Q: The target is a nuclear transport factor 2 family protein from Alphaproteobacteria: MSESKDAVLRFYEAAASGDPDALAATVHEDFRAEAPPMLPWGGVTEGRDAVIARILPQLAANLNLETLKIASIYGEGEKVFVTLTAETLRGEPVMLGEDWTLRDGKPAAVRVYWFDPRPITDALAD

The starting design is a 64-residue minibinder: MKKKEEQIRSTIKAIIFLLKLLKMLFRWHRNGSDINDEEFFDFVFHVLRIAIRDVRRLQKLIKQ

Backbone model:
């Protein structure tokens, strides 16, 4: 397992632990996240603290983070791509791709792709 | 779909996690986070709004 893959895996382990301080420690201070625009947390968020404060509450309110499973992980240099599955709090399956960029062996950015955002977007219409 | 009991449990866990995030935001503010005062209050209200929504969802699940 490459050093870059291990660094990304530590992020997912921290996310599953339910410890936001542990999660914050896994990424650079200037961490950047990009999410699909139709989601409540969509668009670009700059800065680790802002990503955690803005996005993580939405993820915790919509997904059962304990169900997060990595389906595949690929990496070359400081690029890592992960496919993963999870369930909503209602038990609905979701599938995501996450495109990581590292800097100096630590995550600096992620771009998130949703295979089907409707489990989230349909729940908002309720 | 998960049965009602599992949805209740996972919603409670989500609320607990949101409260942990709120505590972390106050700690970051006290300890000199890069988040300025205006951003801090915006994030606090953001987390509170979501937590209230989740509590209301929990109430709905219990009444079903």
């Amino acid at each position: 397992m490459s050093e870059s893959k291990d660094a990304v895996l530590r992020f997912y382990e921290a996310a599953a632990s339910g410890d936001p301080d542990a999660l914050a420690a896994t990424v650079h201070e200037d961490f950047r996240a990009e999410a699909p625009p139709m989601l409540p947390w969509g668009g670009v968020t700059e800065g680790r603290d802002a990503v955690i404060a803005r996005i993580l509450p939405q993820l915790a309110a919509n997904l059962n983070l304990e169900t997060l499973k990595i389906a595949s992980i690929y990496g070359e240099g400081e690029k890592v791509f992960v496919t993963l599955t999870a369930e909503t709090l209602r038990g609905e399956p979701v599938m995501l791709g996450e495109d990581w960029t590292l800097r100096d062996g630590k995550p600096a950015a992620v771009r998130v792709y949703w295979f089907d955002p409707r489990p989230i977007t349909d729940a908002l219409a309720d | 779909m998960k049965k009602k009991e599992e949805q209740i449990r996972s919603t409670i866990k989500a609320i607990i996690f949101l409260l942990k995030l709120l505590k972390m935001l106050f700690r970051w503010h006290r300890n000199g986070s890069d988040i300025n005062d205006e951003e801090f209050f915006d994030f606090v209200f953001h987390v509170l709004r979501i937590a209230i929504r989740d509590v209301r969802r929990l109430q709905k699940l219990i009444k079903q």

How does it sit on the target?

A: All structures and binding effects here are computed, not measured. Binder helix 1 lays F17, L18, L21, M24 and L25 across a largely nonpolar patch around target P20, A53, L56 and P57. Helix 2 adds F43, H46, V47 and I50 alongside. Binder K2, K13 and R27 form salt bridges with target E87, E66 and D21, respectively. Binder D34 and R57 lie near like charges, target E29 and R90.

Q: Is F17Y, written F17→Y, a gain-of-affinity substitution when paired with D34→Q?

A: Yes, predicted affinity improves greatly for the pair, and this mutant becomes the parent. Y17 keeps the phenylalanine's contacts with target G18, P20, L56 and A60. In the binder's loop, Q34 removes a negative charge near target E29 and makes a backbone hydrogen bond to target D49. Relieving repulsion may help, but neither substitution can be credited alone.

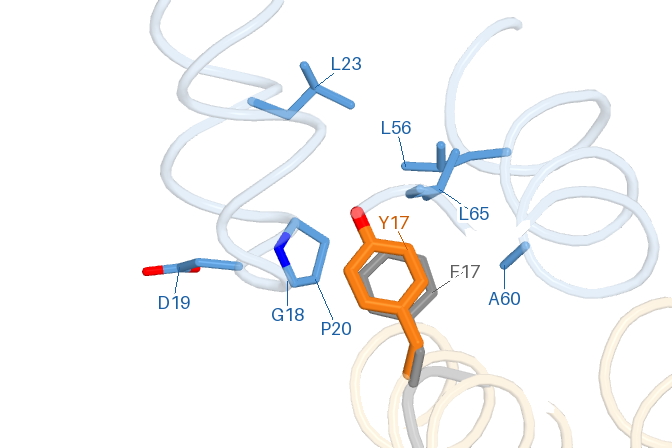
F17→Y near target G18, P20, L56 and A60, with the old side chain gray, the new one orange and target residues blue. Dashes in these pictures mark polar contacts in a single prediction; the description keeps to bonds found in a majority of the models.

Q: How does R27→H alter the interaction with the target?

A: The predicted interaction is greatly diminished. Histidine, shorter and mostly neutral, loses the salt bridge to target D21 and finds no lasting partner. Binder K20 and M24 also lose contacts, and a new bridge from binder R9 to target E66 apparently cannot compensate.

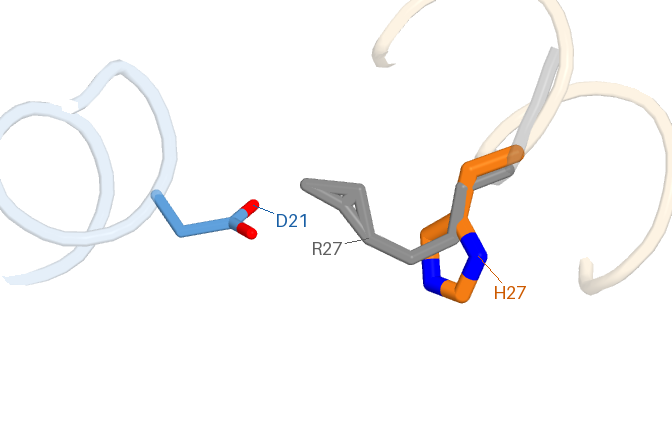
R27→H beside target D21.

Q: Is S10→Q + Y17→V favourable or unfavourable for binding?

A: Strongly unfavourable, by prediction. Binder position 10 trades a hydrogen bond to the target's L89 backbone for contact with target N64. V17 still touches target G18 and A60 but no longer reaches P20 or L56. Losing the ring is a plausible cost, although the two effects are not separated.

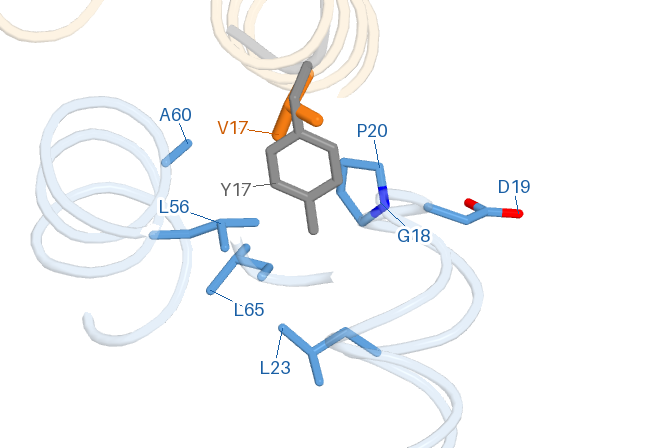
Y17→V among target G18, P20, L56 and A60.

Q: Is Q34→Y a gain-of-affinity substitution?

A: No, it sharply reduces predicted affinity. Tyrosine rests against target D49, but the backbone hydrogen bond to that residue disappears, as does binder I35's contact with it. The bulky ring may disturb how the loop sits.

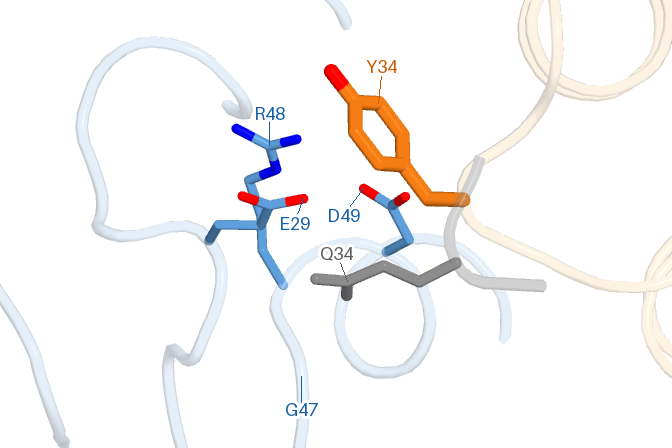
Q34→Y near target E29, G47, R48 and D49.

Q: What does L21→I do to the interaction?

A: The modelled interaction is enhanced, and this mutant is the new parent. Isoleucine meets the same target residues as leucine, P20, L56 and P57, while binder L25 gains contact with target A53. Branching closer to the backbone may fit this nonpolar patch better, though the contacts hardly distinguish the two.

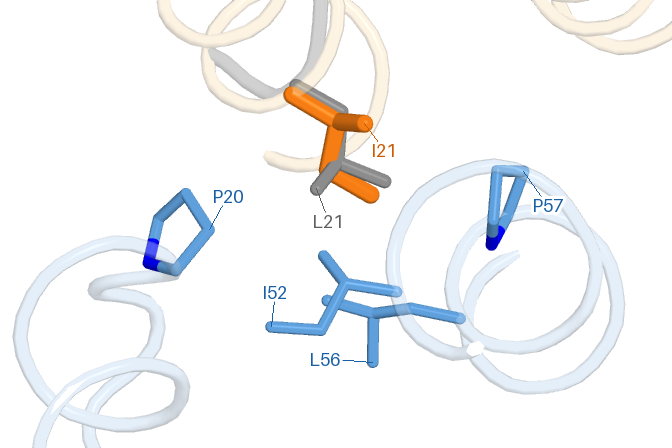
L21→I among target P20, I52, L56 and P57.

Q: Is S10→Y + W28→Y favourable or unfavourable?

A: Unfavourable for predicted binding. Y10 gives up the hydrogen bond to the target's L89 backbone, but touches target N64 and L89 and hydrogen-bonds to E87. The smaller ring at binder position 28 keeps target D49 and loses I52. That lost nonpolar contact may outweigh the additions, but either substitution could be responsible.

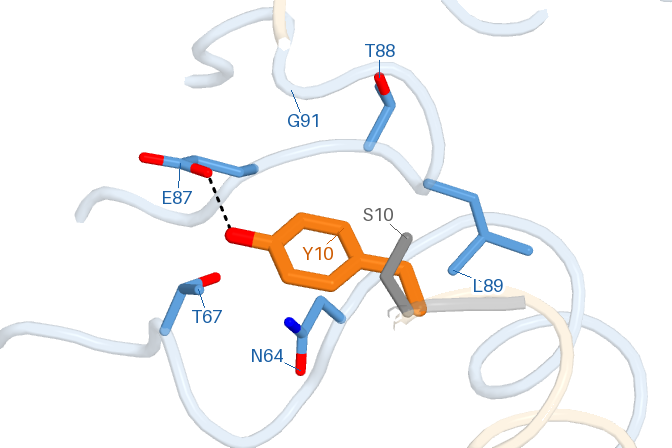
S10→Y near target N64, E87 and L89.

Q: Does S33→R raise affinity?

A: No, predicted affinity is about the same, so the parent stays. Serine only grazes target D49, whereas arginine forms a salt bridge with it. However, arginine also approaches the positive target R48, and binder Q34 loses its hydrogen bonds to target E29 and D49. Gains and losses seem to cancel.

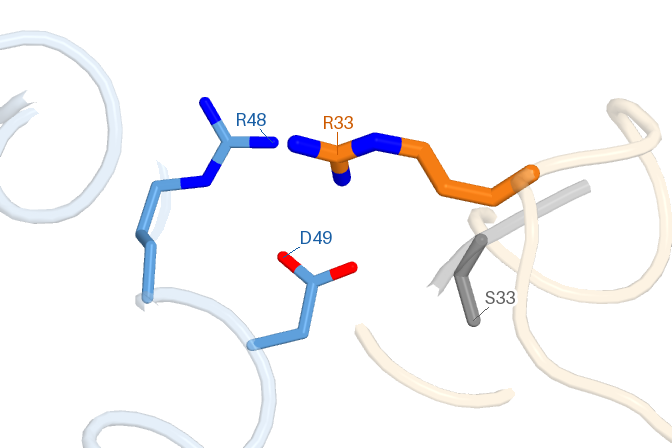
S33→R beside target R48 and D49.

Q: How does Y17→W alter the interaction?

A: The computed interaction is much weaker. Tryptophan retains all the tyrosine's target neighbours and adds A15, while binder L25 loses target A53. These contacts do not explain so large a drop. Perhaps the larger ring shifts the way the helix lies.

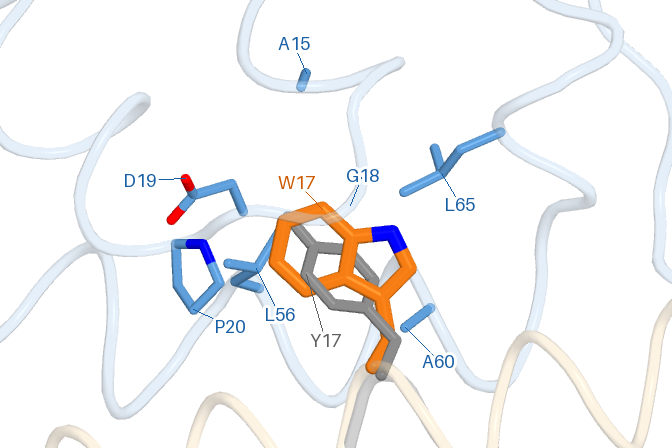
Y17→W among target A15, G18, P20, L56, A60 and L65.

Q: Is K2→R + K20→S favourable or unfavourable?

A: Neither; it looks neutral in the prediction and is not carried forward. R2 preserves the positive charge and the salt bridge to target E87, adding a hydrogen bond between its backbone and that of target R90. S20 still touches target P20 but loses lysine's hydrogen bond to the target's G18 backbone. The changes may be minor or may offset each other.

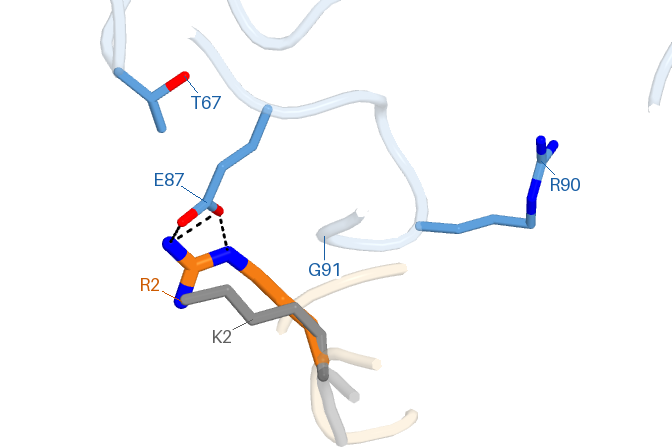
K2→R near target E87, R90 and G91.

Q: Does L18→Q + R27→E bring a gain in affinity?

A: No, predicted affinity falls steeply. The mutant cannot be placed reliably on the target, so its contacts are unknown. In the parent, L18 lies against target P57 and R27 pairs with target D21. Glutamine would put a polar group on a nonpolar surface, and glutamate would face a like charge. Either could hurt.

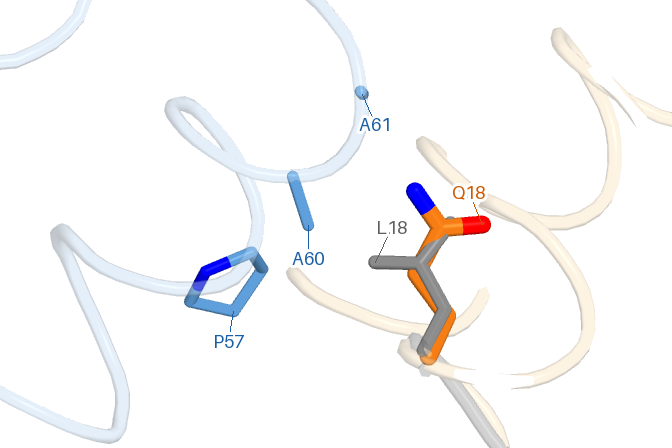
L18→Q, overlaid on the parent's pose, near target P57, A60 and A61.

Q: How does M24→V + W28→Q change the interaction?

A: It is predicted to be diminished. The shorter V24 keeps target P20 but loses D21 and I52. Q28 hydrogen-bonds to target D49, yet also lets go of I52. Uncovering that nonpolar target side chain may cost more than the polar contact returns, though the blame cannot be divided between the substitutions.

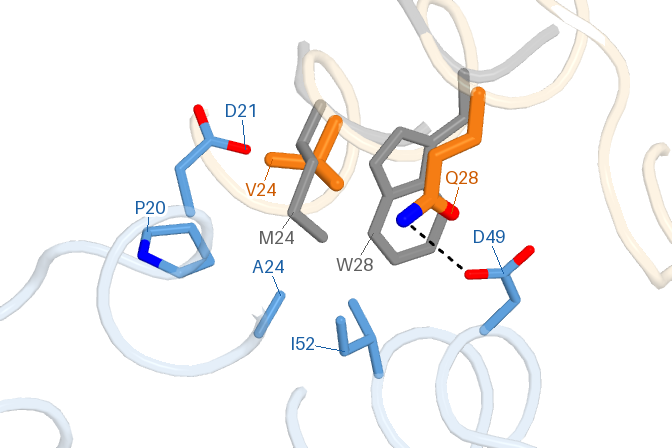
M24→V + W28→Q near target P20, D21, D49 and I52.

Q: Is F43→Y favourable or unfavourable for binding?

A: Neither; computed binding is about the same, and the parent keeps F43. Both rings lie against target A50, A53 and R54. The added hydroxyl seems to be tolerated without finding a useful partner.

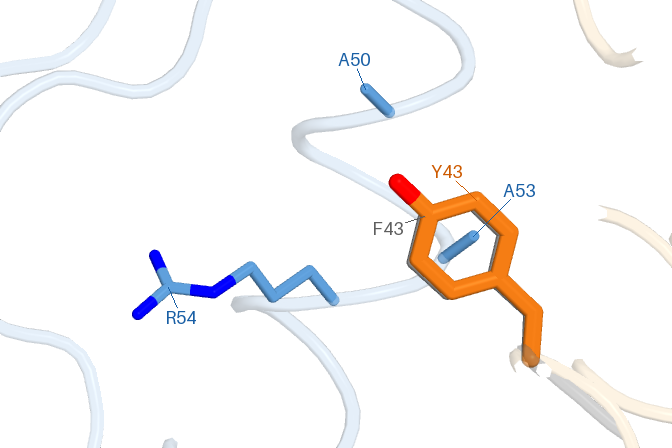
F43→Y against target A50, A53 and R54.

Q: Is Y17→T a gain-of-affinity substitution?

A: No, it reduces expected affinity. Tyrosine spans target G18, D19, P20, L56, A60 and L65, whereas threonine reaches only A60. Binder K20, M24 and L25 lose contacts too. A short, branched side chain appears unable to fill this site.

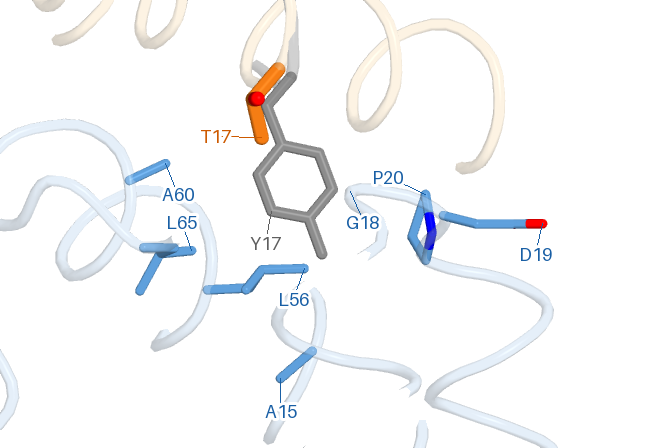
Y17→T among target G18, D19, P20, L56, A60 and L65.

Q: What does Y17→K do to the interaction?

A: It weakens the modelled interaction. Of the tyrosine's target partners, lysine keeps only A60, and binder K20 loses its hold on target G18 and P20. Length alone seems insufficient, since a flexible, charged chain offers no broad face like a ring's.

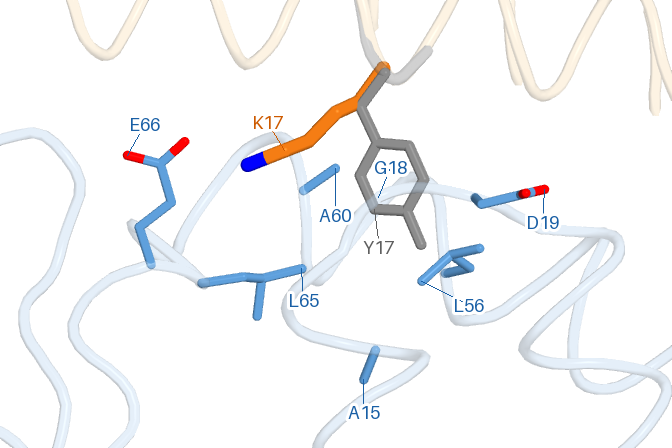
Y17→K near target G18, L56, A60, L65 and E66.

Q: Is Y17→H + L25→M favourable or unfavourable?

A: Highly unfavourable, as predicted, with no dependable bound arrangement from which to read contacts. Histidine is smaller and more polar than the tyrosine it replaces, and methionine is more flexible than the leucine that meets target A53. Other mutants make position 17 a suspect, but L25→M may contribute.

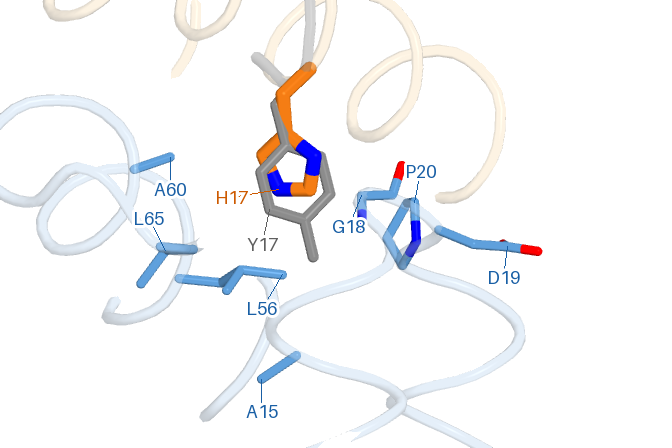
Y17→H, overlaid on the parent's pose, among target G18, P20, L56, A60 and L65.

Q: Does S10→A + I50→L bring a gain in affinity?

A: Yes, predicted affinity improves, and this mutant becomes the parent. A10 exchanges serine's hydrogen bond for close contact with target N64 and L89. L50 keeps target P57 and Q58 and extends to A61, which binder L18 and R53 now also engage. Binder Y17 gains a hydrogen bond to the target's A15 backbone, while binder M24 and F43 lose target D21 and A50, respectively. Closer seating around target A61 may explain the gain, but the credit belongs to the pair.

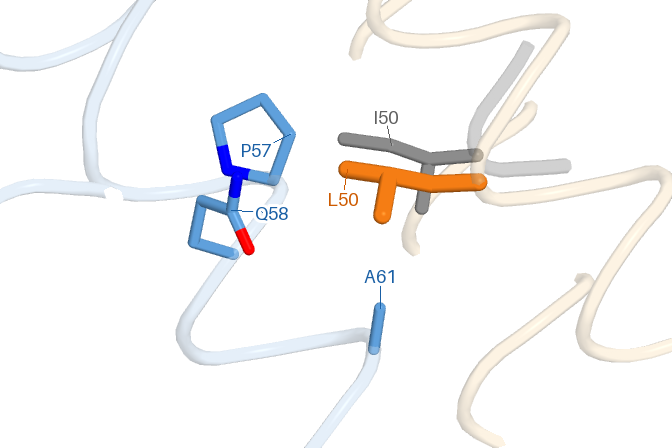
I50→L beside target P57, Q58 and A61.

Q: Which design is best overall?

A: The one carrying S10→A + F17→Y + L21→I + D34→Q + I50→L. It is predicted to bind far better than the start, with a confidently modelled interface. Its sequence is: MKKKEEQIRATIKAIIYLLKILKMLFRWHRNGSQINDEEFFDFVFHVLRLAIRDVRRLQKLIKQ

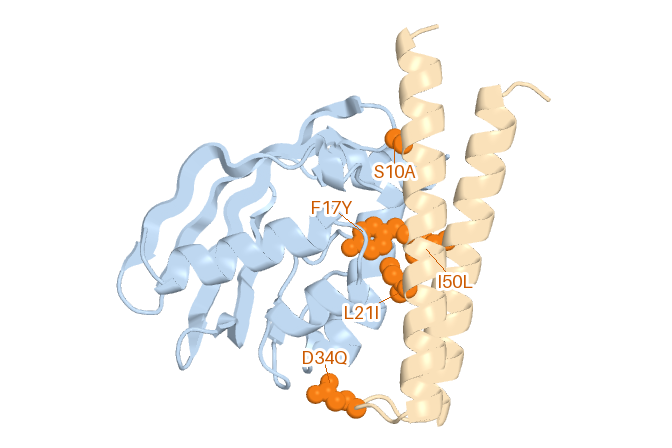
The whole final complex, with the target pale blue, the binder pale orange and the side chains that differ from the start as orange spheres.

Q: What does this target want from a binder?

A: The predictions favour well-fitted nonpolar side chains over target P20, I52, A53, L56, P57 and A61. Binder L18, I21, M24, L25, W28, V47 and L50 supply them, and shape matters, since isoleucine outperforms leucine at 21. Binder position 17 does best with tyrosine: tryptophan, threonine and lysine each weaken predicted binding on their own. Position 43 accepts phenylalanine or tyrosine.

Around that core, the predictions favour binder R27 opposite target D21, and a neutral Q34 that lets the loop hydrogen-bond around target E29 and D49. Small alanine appears to suit binder position 10, although that evidence comes only from paired substitutions.

They argue against an aromatic ring at 34 and against giving up arginine at 27. Less certainly, they disfavour a polar residue at 18 and shrinking both 24 and 28 away from target I52. An added salt bridge or a larger ring need not improve predicted binding when neighbouring contacts are lost in exchange.